Substitutions in a minibinder against UDP-3-O-acyl-N-acetylglucosamine deacetylase

Target, UDP-3-O-acyl-N-acetylglucosamine deacetylase from Pseudomonadota: MIKQRTLKRIVQATGVGLHTGKKVTLTLRPAPANTGVIYRRTDLNPPVDFPADAKSVRDTMLCTCLVNEHDVRISTVEHLNAALAGLGIDNIVIEVNAPEIPIMDGSAAPFVYLLLDAGYRRVELRQEICSH

Starting binder: DDRRDFDVDLPGGRRLRLRAELYNAEPISPDLIRRDYRMYSELIDKNGNRSYSESEVTLEYRRAQ

All structures and binding outcomes here are computed, not measured.

1. Problem: Could E60D, R63E and A64V cost the starting binder, the first parent, some of its grip? Solution: Yes, the predicted grip loosens. Binder E60 pairs backbones with target Q12, while loop residues R63 and A64 make no lasting contact. The variant cannot be placed reliably, so contacts do not explain the loss. The parent stays.

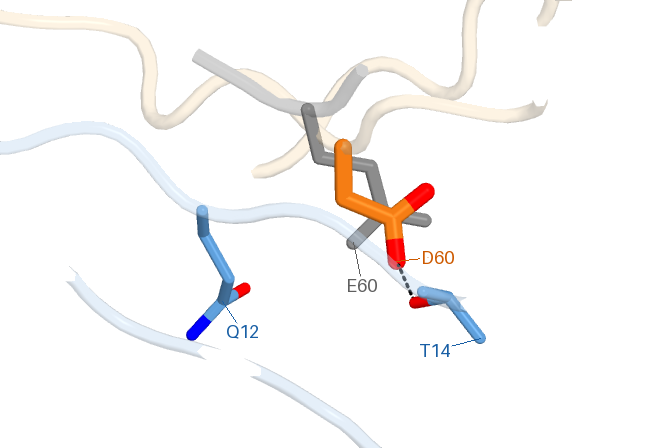
Binder E60D near target Q12 and T14, with the old side chain gray, the new one orange and target residues blue. Dashes in these pictures mark polar contacts in a single prediction; only those that persist from model to model count as bonds in the text.

2. Problem: Do L43E and R62E weaken binding? Solution: No, predicted binding looks unaffected. Binder position 43 has no steady contact either way, and position 62 goes from grazing target Q12 to grazing I10. Both side chains seem too peripheral here for the new charges to matter. Neither substitution is kept.

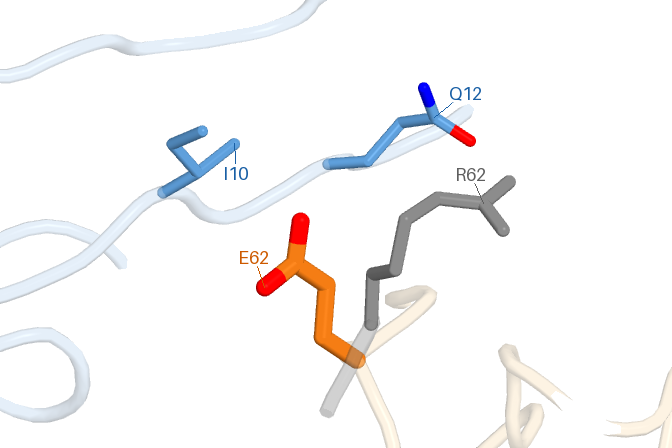
Binder R62E near target I10 and Q12.

3. Problem: Were the binder to carry V8W and A20G, how would it fare? Solution: Likely worse than the parent. Binder V8 rests against target L87 and V112, and A20 against Y113; the variant has no dependable pose. Tryptophan may crowd this hydrophobic patch, or glycine may remove packing and loosen its strand. Both are dropped.

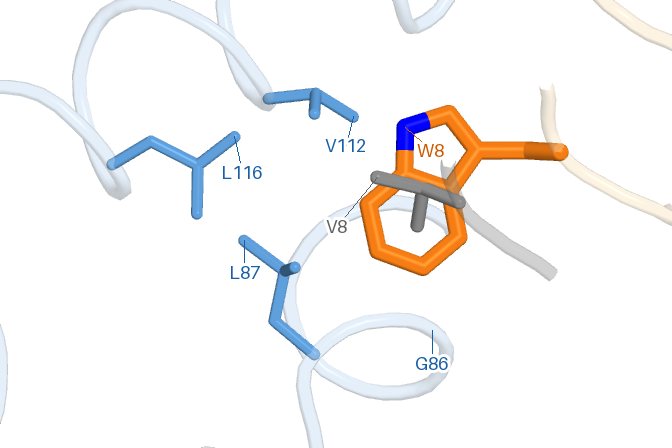
Binder V8W near target G86, L87, V112 and L116.

4. Problem: Could S53R and E60Y loosen the binder's hold? Solution: No, the modelled hold tightens. Binder S53 hydrogen-bonds to target D105; the longer R53 bonds to that residue's backbone and lies against S107. Binder Y60 retains the backbone pairing with target Q12 and adds packing against Q12 and T14. Either added contact surface could help. This variant becomes the parent.

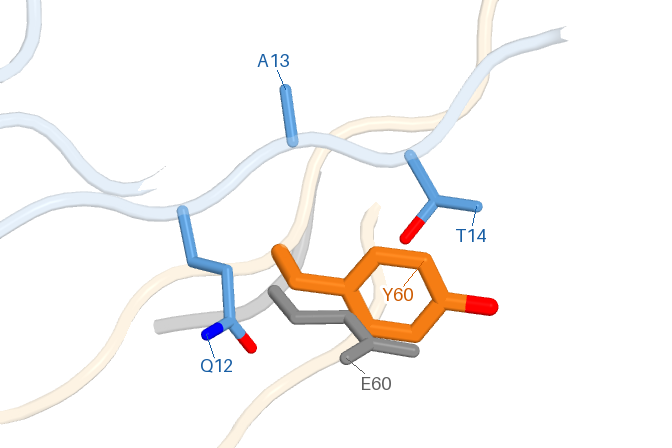
Binder E60Y near target Q12, A13 and T14.

5. Problem: Do Y37V and R53Y weaken binding? Solution: Yes, predicted binding falls sharply. In the parent, Y37 meets target Y113, and R53 meets target D105 and S107. No trustworthy pose emerges for the variant. Valine may be too small, or tyrosine a poor replacement for flexible arginine beside an acidic residue. The parent stays.

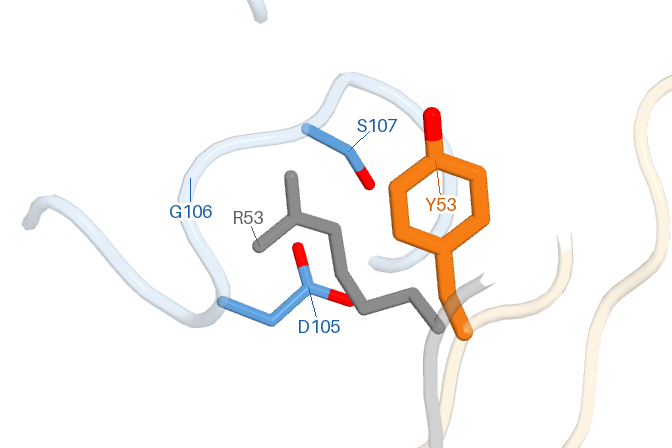
Binder R53Y near target D105, G106 and S107.

6. Problem: How would a binder carrying R53Y, Y60D and Y61D fare? Solution: Likely far worse than the parent. Besides replacing R53, it removes the binder rings lying against target Q12 and T14 (Y60) and target V11 and D117 (Y61). Its placement is uncertain, but binder D61 might repel target D117, to which tyrosine hydrogen-bonds. Nothing carries forward.

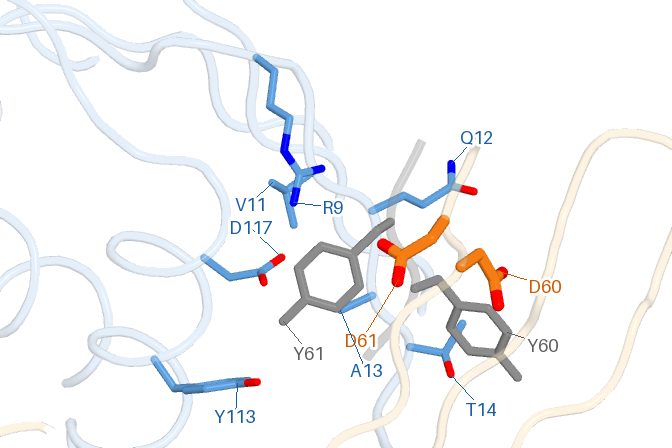
Binder Y60D and Y61D near target R9, V11, Q12, A13, T14, Y113 and D117.

7. Problem: Could Y60N and Y61Q cost the binder some grip? Solution: No, the predicted grip stays about as before. Binder N60 keeps its backbone pairing with target Q12 and adds a hydrogen bond there, but leaves T14. Binder Q61 still hydrogen-bonds to target D117 but leaves V11. Polar bonding may offset the lost ring packing. The parent is retained.

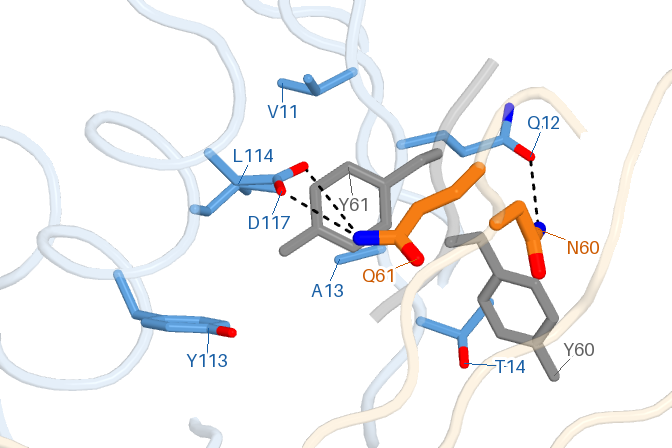
Binder Y60N and Y61Q near target V11, Q12, A13, T14, Y113, L114 and D117.

8. Problem: Do Y60D and Y61R weaken binding? Solution: No, they are predicted to strengthen it. Binder R61 forms a salt bridge with target D117, where tyrosine offers a hydrogen bond, although it also lies against the like-charged target R9. Binder D60 retains only the backbone pairing with target Q12, and binder T58 now pairs backbones with target T14. The charge pair and longer strand pairing plausibly outweigh the lost packing. Both substitutions are kept.

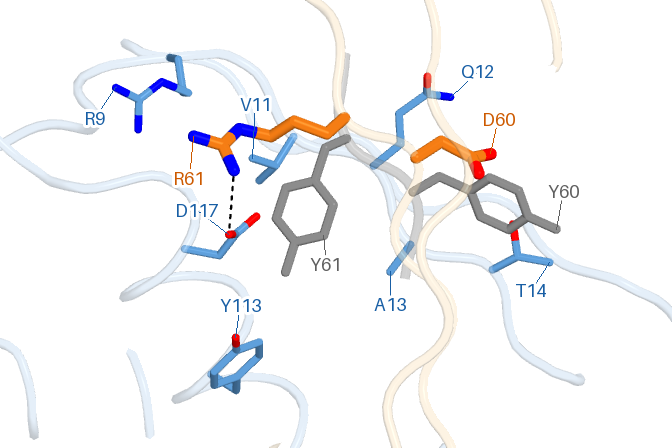
Binder Y61R and Y60D near target R9, V11, Q12, A13, T14, Y113 and D117.

9. Problem: Were the binder to carry Y37V and R53H, how would it compare? Solution: Likely far worse than the parent. Binder V37 still touches target Y113, while H53 hydrogen-bonds to target S107 instead of the D105 backbone. Binder R4 gains a salt bridge to target D117, but binder V8 leaves target L87 and V112, and binder P11 leaves target A82. Either shorter side chain may unsettle the hydrophobic fit. The parent stays.

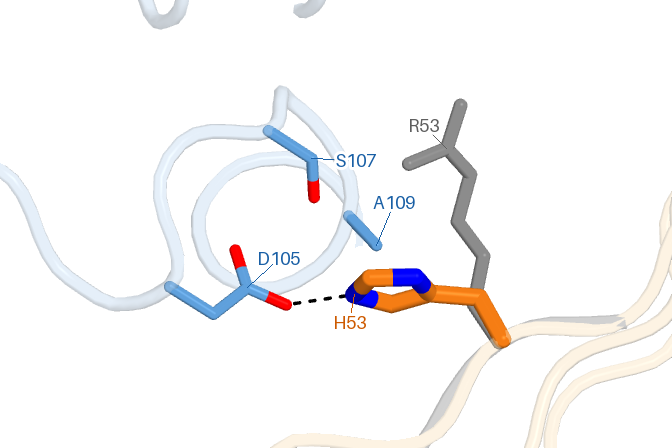
Binder R53H near target D105, S107 and A109, with the parent overlaid on the new pose.

10. Problem: Could R35K, M39L and V57I loosen the grip? Solution: No, the computed grip tightens. Binder I57 reaches target M104 as well as P110, and binder L39 keeps target P110 and Y113 but releases A109. Binder position 35 loses its salt bridge to target D117, and L59 loses target Y113. The branched side chains may fit better around P110, though the contacts do not clearly explain the gain. All three are kept.

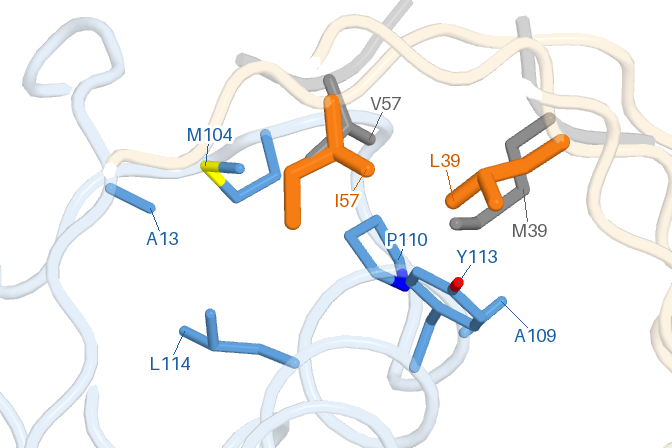
Binder M39L and V57I near target A13, M104, A109, P110, Y113 and L114.

11. Problem: Do Y37I and D60T weaken binding? Solution: No, modelled binding strengthens. Binder I37 still meets target Y113, and T60 still pairs with target Q12. Binder L18 and L39 gain target A109, and K35 bridges to target D117, while binder L18, S55 and I57 lose target Y113, D105 and M104, respectively. Both new residues favor strands, and isoleucine may supply bulk that valine lacks. This is the new parent.

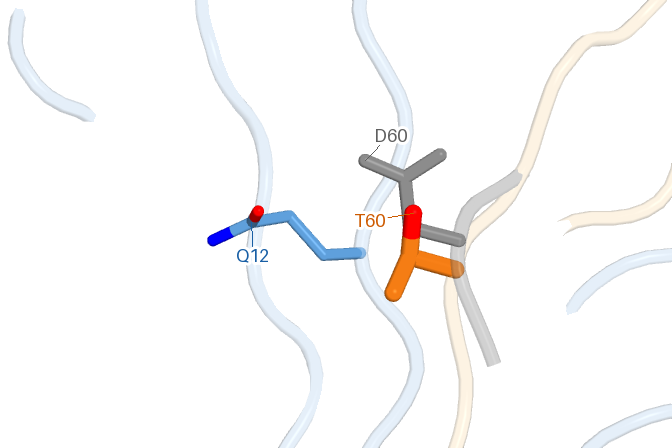
Binder D60T near target Q12.

12. Problem: How would the binder fare with L18R and R53M? Solution: Likely far worse than the parent. Binder L18 sits against target A109 and V112, where burying a charge would probably be costly. Methionine also cannot reproduce the hydrogen bonding of an arginine side chain near target D105. With no reliable pose, either explanation is tentative. Both substitutions are discarded.

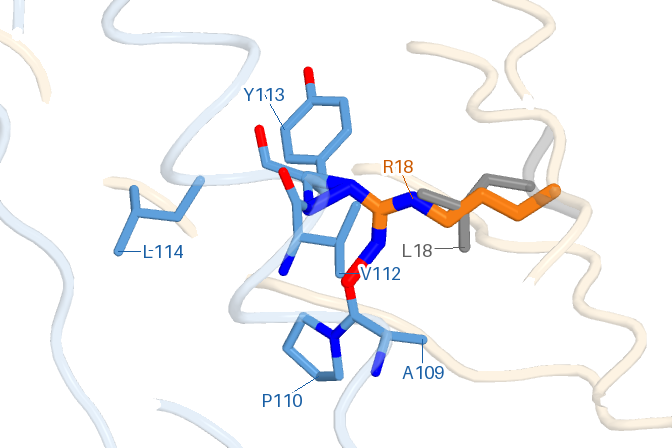
Binder L18R near target A109, P110, V112, Y113 and L114.

13. Problem: Could F6Y and K35E cost some grip? Solution: Yes, the grip is expected to loosen. Binder Y6 keeps phenylalanine's contacts with target Y113 and L116, but E35 loses lysine's salt bridge to target D117. Among other shifts, binder L18 regains target Y113, while binder L59 leaves target V11 and Y113. Repulsion from D117 or a hydroxyl in nonpolar surroundings could be responsible. The parent stays.

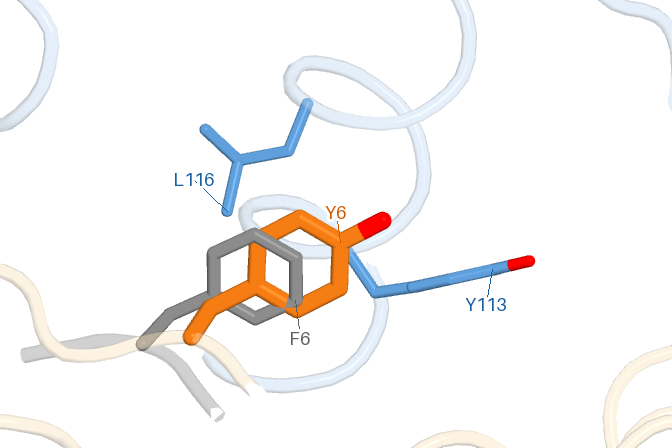
Binder F6Y near target Y113 and L116.

14. Problem: Do L10V, I57V and R62N weaken binding? Solution: Yes, and the predicted loss is large. Binder position 57 trades target P110 and Y113 for L114. Binder L10 brushes target A82, G86, A108 and V112, whereas V10 brushes only G86. Binder position 62 loses its faint contact with target R9 and I10. Together the shorter side chains probably leave looser packing. None is kept.

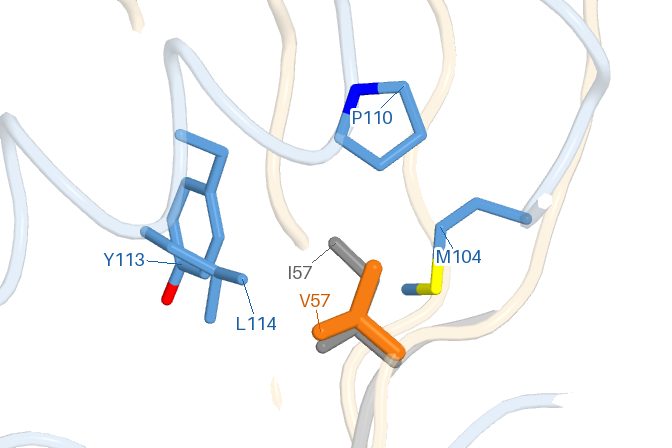
Binder I57V near target M104, P110, Y113 and L114.

15. Problem: Were the binder to carry K35H and S41M, how would it fare? Solution: Likely far worse than the parent. Binder H35 loses the salt bridge to target D117, though binder R4 gains one. Where binder S41 grazes target D105 and A109, M41 presses against A109 and V112. The binder shifts, with V8 leaving target L87 and P11 leaving target A82 and A85, so methionine may act as a wedge. The parent stays.

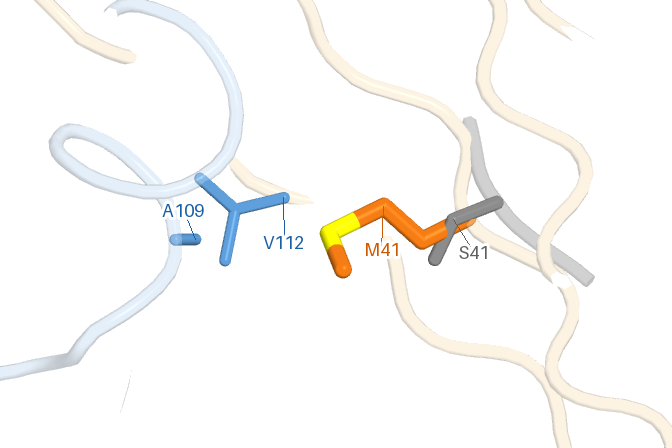
Binder S41M near target A109 and V112, with the parent overlaid on the new pose.

16. Problem: Could R63E and A64V cost the binder some grip? Solution: No, the predicted grip tightens. Previously almost disengaged, the binder loop now sets E63 in a salt bridge with target R9, and V64 against target R9 and I10. Binder R62 gains backbone pairing with target I10, and R61 a hydrogen bond to the target D117 backbone. Charge matching and packing probably secure this end. Variant 1 includes the same pair, so E60D or the different parent may account for its loss. Both are kept.

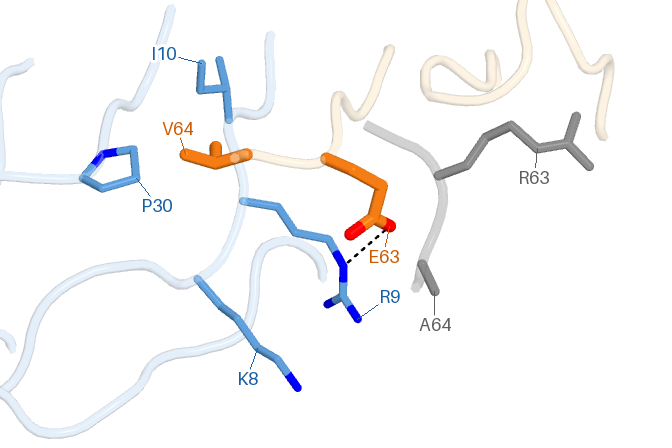
Binder A64V and R63E near target K8, R9, I10 and P30, with the parent overlaid on the new pose.

Variant 16 is the best overall, predicted to bind far better than the start. It carries R35K, Y37I, M39L, S53R, V57I, E60T, Y61R, R63E and A64V.

Final binder: DDRRDFDVDLPGGRRLRLRAELYNAEPISPDLIRKDIRLYSELIDKNGNRSYRESEITLTRREVQ

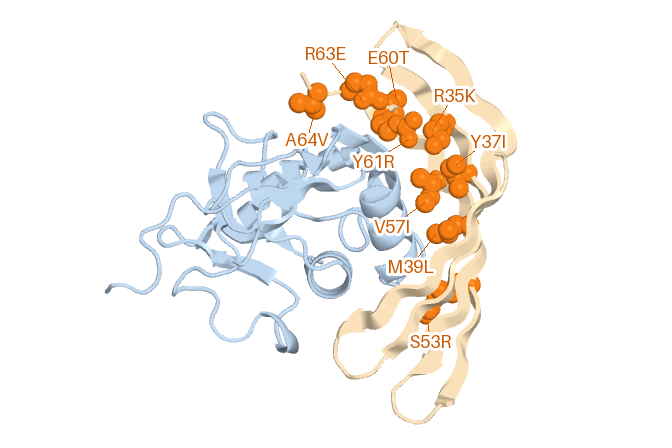
The final complex, with the target pale blue, the binder pale orange and side chains that differ from the start as orange spheres.

The predictions favor a hydrophobic sheet face against the target's helices. Binder F6, L16, L18, A20, I37, L39, I57 and L59 cover the helix around target P110, V112 and Y113, while binder V8 and P11 reach target L87, A82 and A85. Medium-sized branched side chains appear to suit binder positions 37, 39 and 57.

Around that core, they favor binder arginine at 53 beside target D105, positive side chains at 35 and 61 facing target D117, and an acid at 63 with a small hydrophobe at 64 beside target R9. Binder positions 60 and 62 pair backbones with target Q12 and I10, and 60 accepts varied side chains.

Since every variant combines substitutions, the cautions are inferences: in the binder, avoid charge at 18, acids at 35 or 61, extra bulk at 8 or 41, replacing R53, and shortening the side chains at 10, 20, 37 or 57 below their final size.